Engineer: The target is a transcriptional regulator from Liquorilactobacillus, or possibly one domain of it: METSTFNYIAQIISEYPITDMYIGRLEKEKEITVVKHKELVYLRDNQRAVGRVLKKCITSVGKGVFDNITYDIIYELYLRETAILNLDGIANKTHLSVSQVKKRRQAFFKEVARERGIRI

The starting design is a 65-residue minibinder: MLRKLTKNEVRFFFLEARMYAVENDDEDLIDLVDDARDLYWNGEDILQPFYDSLPEEIKEEYPER

Computed backbone of the complex, before any changes:
Amino acid sequence: METSTFNYIAQIISEYPITDMYIGRLEKEKEITVVKHKELVYLRDNQRAVGRVLKKCITSVGKGVFDNITYDIIYELYLRETAILNLDGIANKTHLSVSQVKKRRQAFFKEVARERGIRI
Amino acid sequence: MLRKLTKNEVRFFFLEARMYAVENDDEDLIDLVDDARDLYWNGEDILQPFYDSLPEEIKEEYPER
Repeated sequence: METSTFNYIAQIISEYPITDMYIGRLEKEKEITVVKHKELVYLRDNQRAVGRVLKKCITSVGKGVFDNITYDIIYELYLRETAILNLDGIANKTHLSVSQVKKRRQAFFKEVARERGIRI
Repeated sequence: MLRKLTKNEVRFFFLEARMYAVENDDEDLIDLVDDARDLYWNGEDILQPFYDSLPEEIKEEYPER
């Protein structure tokens, strides 16, 4: 995965816990301008993509690495308001190697990109 | 001057700047934020100059070190 794509996906994942707040801020505006409408579509598309991949992990309906362990990795790295664990700490908590943690993260990122229609 | 920010702090910094621009229908600022974000993550040392270019009301939420 290219660095620019990786960083973009990391950004929209990190926004997921607060995306509803930003949608709400824009929907309270007196008028929904073209600029605001484009942003609402953008925010909703991001939220839907991340949410679908998270759901696969939570419900374990995904294949391979889309499970609760992968959910925990993504939560600690990107969803928690203040990061507590680094890659080594997450590997210890999940009983995985750092390499296995990175592989699960990459799989999650690729699936989010797929849900957003981003070629990787 | 900005303190060193974590990766997540940088992500939220750009998100808030972008949302401010959207709330004001400021498409030029939206483009500026998006360009700065891309440059930053590509390794360019642009965070301080970008912060300095922002409207003063955004800066009040990011106190200097």

How does it sit?

Analyst: Every structure and outcome here is computed, and no binding has been measured. The binder's first helix lays Arg11, Phe12, Leu15, Met19 and Val22 along the target, touching its Gln11, Ile18, Tyr22 and Leu26, among others. Binder Glu16 and Glu23 pair with target Arg25, binder Arg18 with target Glu39, and the binder's loop residue Asp25 with target Lys36. From the second helix, Glu27 and Trp41 reach target Val35 and Asn7. This is our initial template, the design each mutant is built on and compared with until a better one replaces it.

Engineer: What do E16L and R18F do in the first helix?

Analyst: They are predicted to be strongly deleterious. Binder Glu16 and Arg18 form salt bridges to target Arg25 and Glu39, which hydrophobic side chains cannot replace. The mutant has no reliable docking position, though either mutation could be responsible.

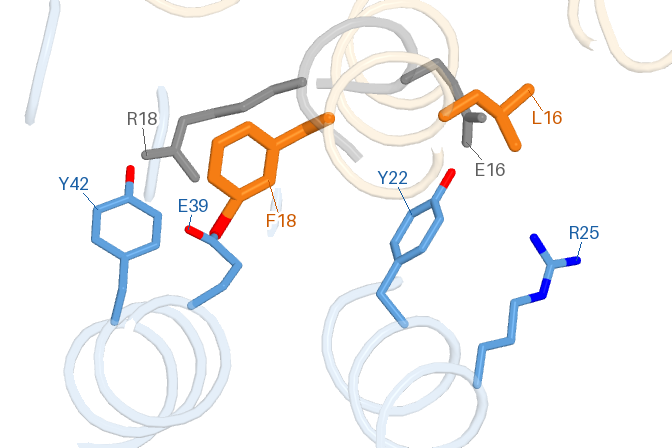
E16L and R18F near target Tyr22, Arg25, Glu39 and Tyr42, with old side chains gray, new ones orange and target residues blue. Throughout, dashed lines are the polar contacts of just the one model drawn; the description keeps to bonds found in a majority of the models.

Engineer: And E16M with E27M?

Analyst: The prediction is deleterious. Binder Met16 gives up the glutamate's contacts with target Tyr22 and Arg25, while Met27 still touches target Val35. Binder Phe12 also leaves target Ile18, and Met19 leaves target Leu26. The lost polar contacts may matter, but the mutations are not separated.

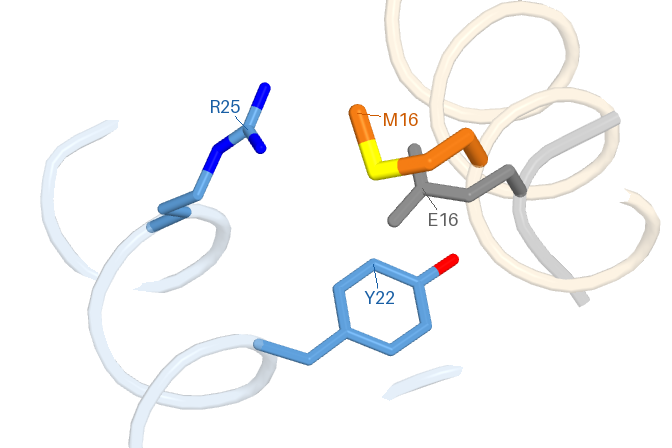
E16M beside target Tyr22 and Arg25.

Engineer: What about S53K, in the third helix?

Analyst: It is predicted to be strongly deleterious. Binder Ser53 has no lasting contact with the target, yet with lysine the complex becomes uncertain. The contacts do not explain this.

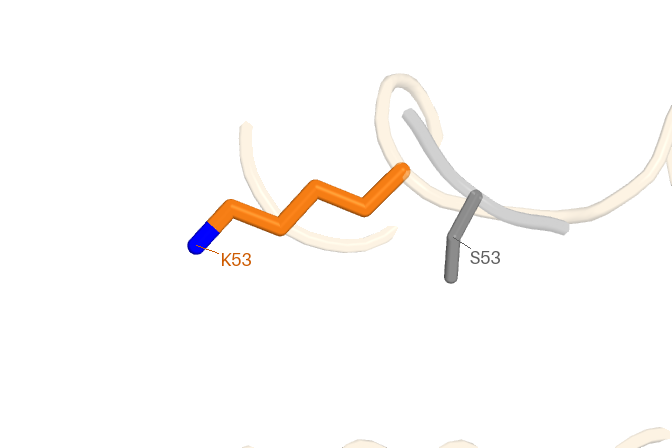
S53K, with no target residue close enough to draw.

Engineer: How do T6N and L15G fare?

Analyst: The pair is predicted to be beneficial and becomes the template. The binder's loop position 6 stays off the interface. Leu15 rests on target Glu15 and Tyr22, whereas glycine only grazes them and Gln11. Binder Arg11, Met19 and Arg37 gain contacts with target Ser14, Arg25 and Gln11, respectively. Removing bulk may let the helix settle closer, though this mutant alone cannot assign the credit.

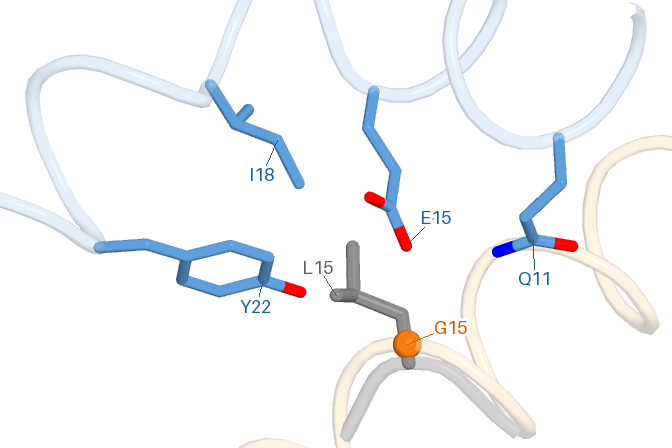
L15G facing target Gln11, Glu15, Ile18 and Tyr22.

Engineer: What does M19F do?

Analyst: It is predicted to be beneficial and joins the template. Like methionine, binder Phe19 lies against target Tyr22, Arg25 and Leu26, and a rigid, flat ring probably fits that patch better. The gain comes although binder Glu16 loses its packing on target Tyr22 and its bridge to Arg25, and binder Val22 leaves target Leu26.

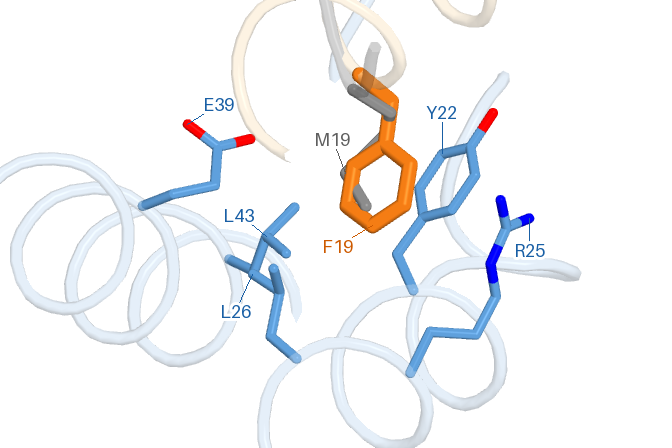
M19F among target Tyr22, Arg25, Leu26, Glu39 and Leu43.

Engineer: And D31E, in the second helix?

Analyst: This one is predicted to be neutral, so the template stays. The charge is conserved, and neither side chain holds a contact with the target.

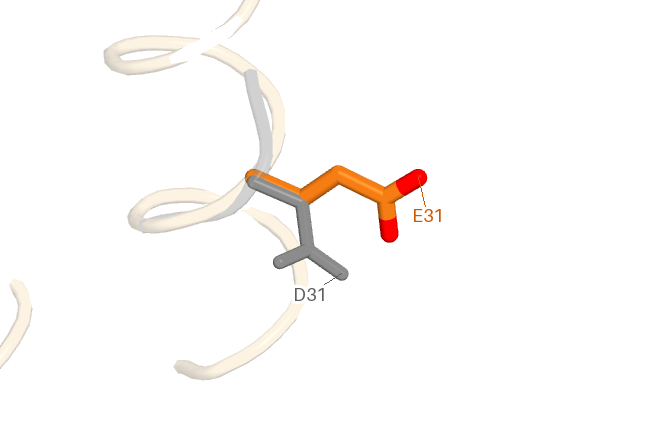
D31E, with no target residue within drawing range.

Engineer: What happens with V22L, R37F and N42M?

Analyst: Together they are predicted to be strongly deleterious. In the template, binder Val22 nestles against target Lys36 and Glu39, Arg37 meets target Gln11, and Asn42 brushes target Thr3. The mutant cannot be placed with confidence. Leucine might crowd the valine's site, but the other mutations also remove polar groups.

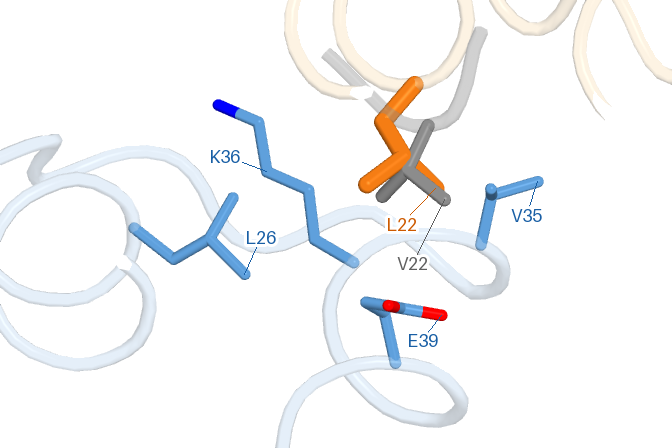
V22L near target Leu26, Val35, Lys36 and Glu39.

Engineer: What about G15A with V22I?

Analyst: The predicted effect is strongly deleterious. Each adds just one carbon, at binder 15 facing target Glu15 and Tyr22, and at binder 22 facing target Lys36 and Glu39, yet no dependable pose remains. At least one site may have little room to spare.

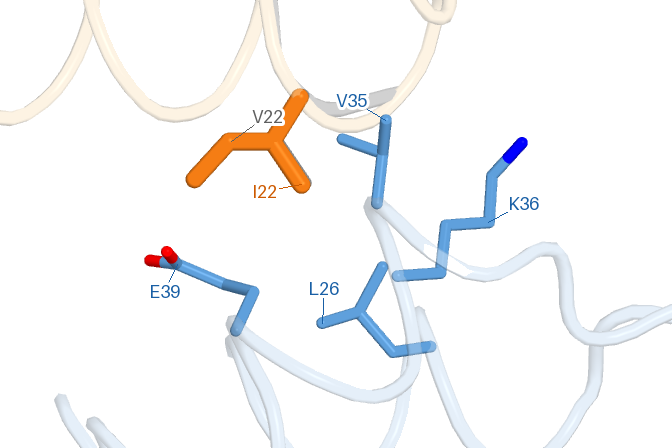
V22I laid onto the template's pose, near target Leu26, Val35, Lys36 and Glu39.

Engineer: How does F19Y compare?

Analyst: It is predicted to be strongly deleterious. The ring keeps its neighbours, and the hydroxyl adds a hydrogen bond to target Glu29, but the binder shifts. Its Arg11 loses packing on target Ala10 and a backbone hydrogen bond to Gln11. Binder Asn8 trades the backbone of target Leu77 for Glu81, and binder Lys7 takes over at Leu77. Accommodating the hydroxyl apparently costs more than its bond returns.

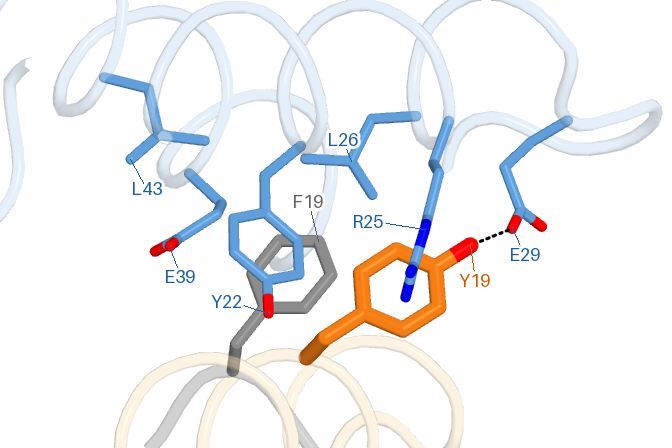
F19Y among target Tyr22, Arg25, Leu26, Glu29, Glu39 and Leu43.

Engineer: And R11L with F19L?

Analyst: The prediction is strongly deleterious. Binder Leu19 keeps the ring's partners, but Leu11 touches only target Ser14, where arginine spans Ala10, Gln11 and Tyr78. Binder Asn8 also loses its bond to target Leu77, while Val22 regains target Leu26. The shorter reach at 11 is a plausible cause, although F19L may contribute.

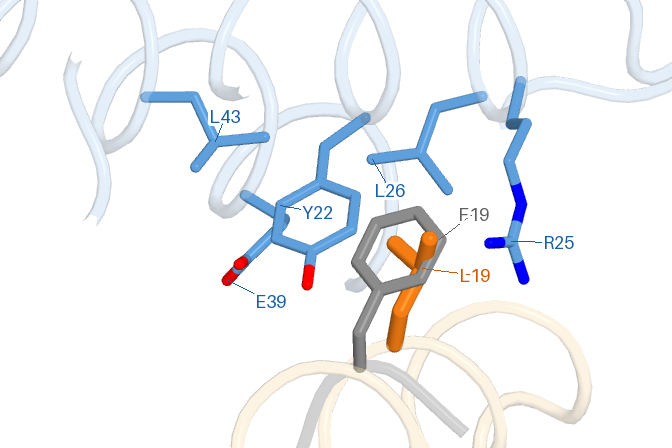
F19L among target Tyr22, Arg25, Leu26, Glu39 and Leu43.

Engineer: What does G15L do by itself?

Analyst: Restoring leucine is predicted to be strongly deleterious. It packs against target Glu15, Ile18 and Tyr22, but contacts disappear on both sides: binder Asn8 with target Leu77, Arg11 with target Ala10, and Val22 with target Lys36. Leucine seems to act as a wedge, which supports glycine as a source of the earlier gain.

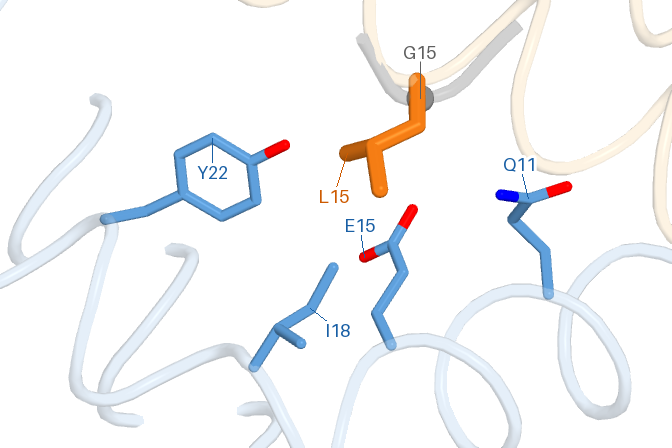
G15L facing target Gln11, Glu15, Ile18 and Tyr22.

Engineer: What about V22A and D25W?

Analyst: They are predicted to be strongly deleterious, leaving the docking unresolved. Alanine offers target Lys36 and Glu39 less surface than valine does. Tryptophan removes the binder carboxylate that hydrogen-bonds to target Thr33 and pairs with Lys36. Either loss could matter.

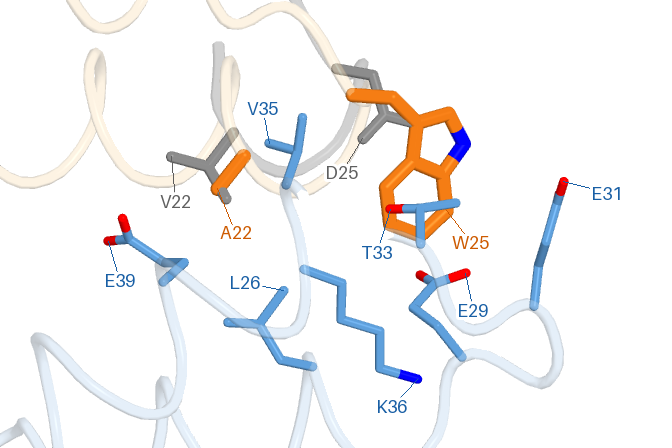
D25W and V22A near target Leu26, Glu29, Glu31, Thr33, Val35, Lys36 and Glu39.

Engineer: And D25T with W41Y?

Analyst: This mutant is also predicted to be strongly deleterious and has no trustworthy pose. Binder Thr25 could hydrogen-bond but cannot form a salt bridge with target Lys36, and Tyr41 puts a smaller ring where tryptophan meets target Asn7. Their effects cannot be told apart.

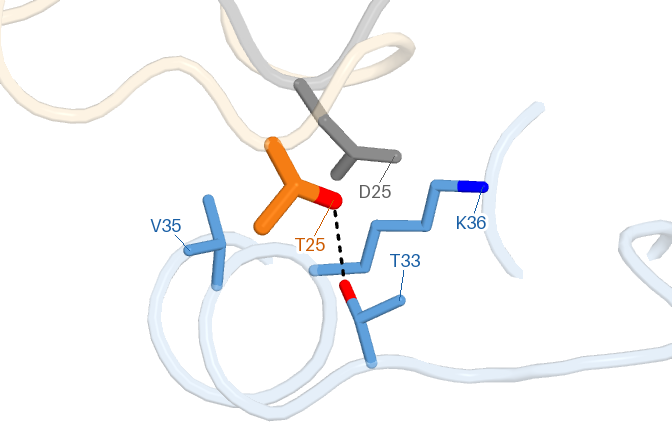
D25T near target Thr33, Val35 and Lys36.

Engineer: How do G15Y, F19L and D25T fare?

Analyst: The combination is predicted to be strongly deleterious, with no clear placement. It adds bulk opposite target Glu15, removes the ring beside target Tyr22, and takes away the charge facing target Lys36. Crowding at binder 15 would fit the leucine result, but remains a guess.

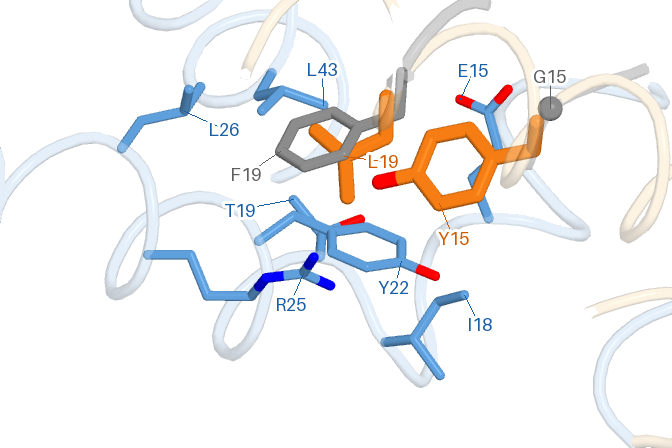
G15Y and F19L near target Glu15, Ile18, Thr19, Tyr22, Arg25, Leu26 and Leu43.

Engineer: What about L5M, F12L and P63A?

Analyst: The trio is predicted to be beneficial and is carried into the template. The binder's loop positions 5 and 63 make no steady contact before or after. Leu12 keeps phenylalanine's contact with target Ile18 and adds Glu15, while binder Asn8 gains a hydrogen bond to target Ser14. A more compact side chain may seat better there, but F12L is not isolated.

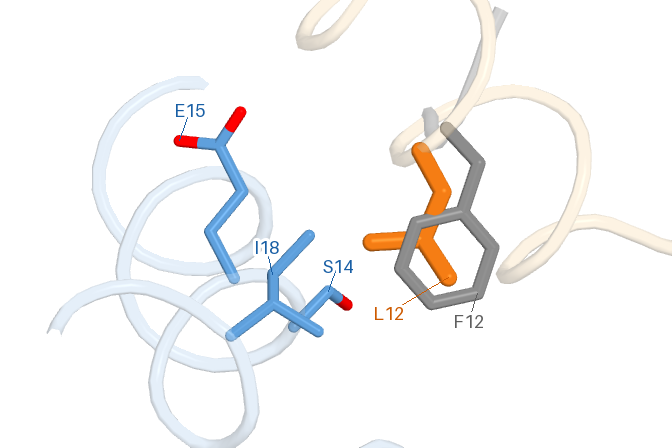
F12L beside target Ser14, Glu15 and Ile18.

Engineer: And E27R with P49I?

Analyst: The predicted outcome is strongly deleterious. Binder 27 loses touch with target Val35, and 49, in the third helix, stays off the interface. Binder Asn8 and Glu23 lose hydrogen bonds to target Leu77 and Lys36, and Leu12 leaves target Glu15, suggesting a widespread loosening.

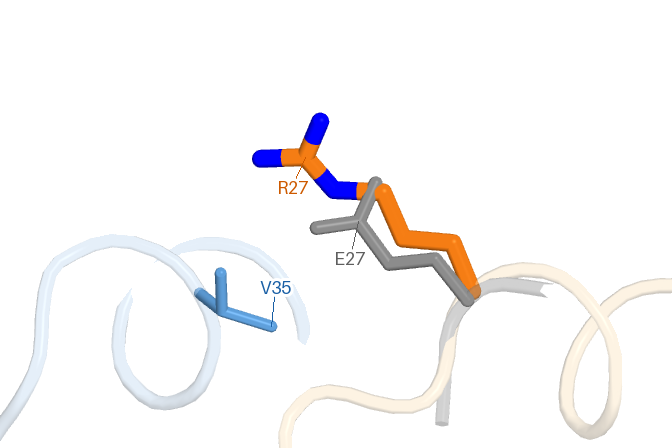
E27R near target Val35.

Engineer: What does E27R do alone?

Analyst: It is predicted to be strongly deleterious even without P49I. Here the arginine still rests on target Val35, so contacts offer no explanation. A positive charge may be unwelcome in the neighbourhood of target Lys36.

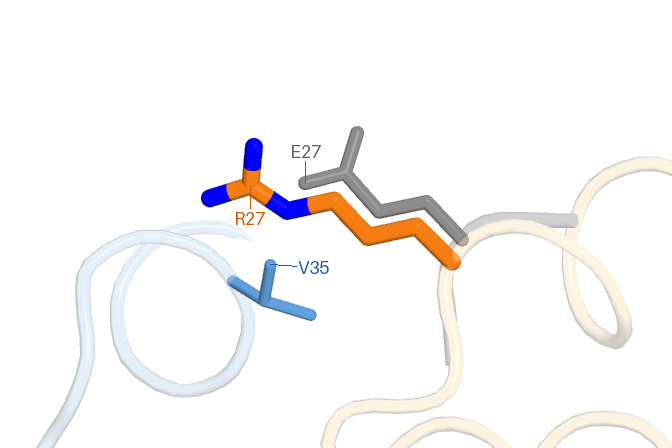
The single E27R mutation beside target Val35.

Engineer: What about F19L, V22Y and E23Q?

Analyst: They are predicted to be strongly deleterious, and no convincing pose emerges. Binder 19 loses its ring and 22 grows much larger. Glutamine at binder 23 would ease repulsion from target Glu29 but forfeits the salt bridge to target Arg25. No single cause can be picked out.

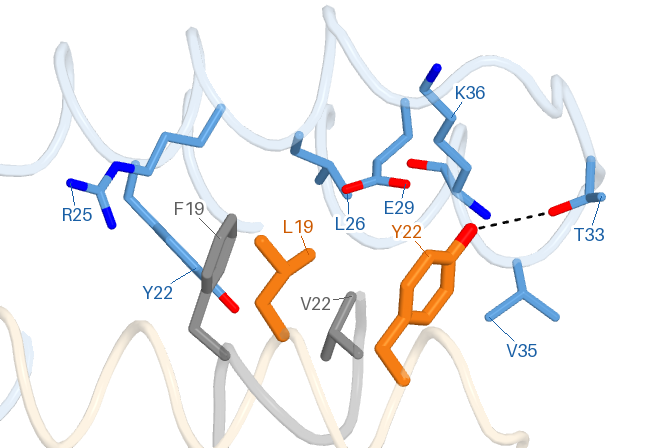
V22Y and F19L near target Tyr22, Arg25, Leu26, Glu29, Thr33, Val35 and Lys36.

Engineer: And R11N, V22L and R37F?

Analyst: The prediction is strongly deleterious, again without a settled pose. Asparagine is probably too short to match binder Arg11 across target Ala10, Gln11, Ser14 and Tyr78. Binder Arg37 now only skims target Gln11. However, V22L and R37F also occur in an earlier deleterious mutant, so R11N cannot take the blame alone.

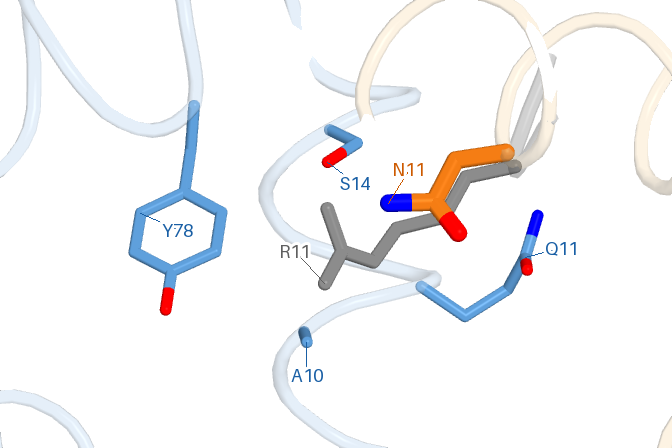
R11N laid onto the template's pose, near target Ala10, Gln11, Ser14 and Tyr78.

Engineer: Which design comes out best overall?

Analyst: The one carrying L5M, T6N, F12L, L15G, M19F and P63A. It is predicted to be far better than the start, with a confidently modelled interface. Its sequence is: MLRKMNKNEVRLFFGEARFYAVENDDEDLIDLVDDARDLYWNGEDILQPFYDSLPEEIKEEYAER

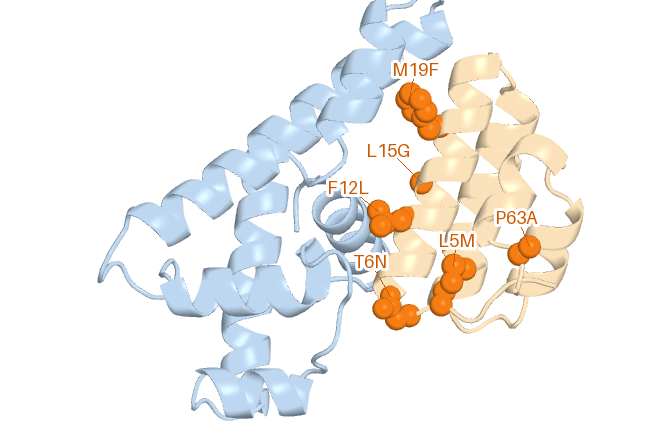
The whole final complex, with the target pale blue, the binder pale orange and side chains that differ from the start as orange spheres.

Engineer: So what does this target want from a binder?

Analyst: The predictions favor a closely seated helix, with glycine at binder 15 and phenylalanine at 19 against target Tyr22, Arg25 and Leu26. At one end, polar Asn8 and long Arg11 engage the region around target Ser14 and Tyr78, with aliphatic Leu12 on target Glu15 and Ile18. At the other, compact Val22 fits against target Lys36 and Glu39, while binder Arg18, Glu23 and Asp25 complement target Glu39, Arg25 and Lys36. Binder Glu27 and Trp41 cover target Val35 and Asn7.

Single mutations argue against leucine at binder 15, tyrosine at 19, arginine at 27 and lysine at 53. Combined mutations suggest, less firmly, avoiding a shorter residue at 11, a resized one at 22, or the loss of those salt bridges. In these predictions, an added local contact is a poor trade when it unseats the rest of the helix.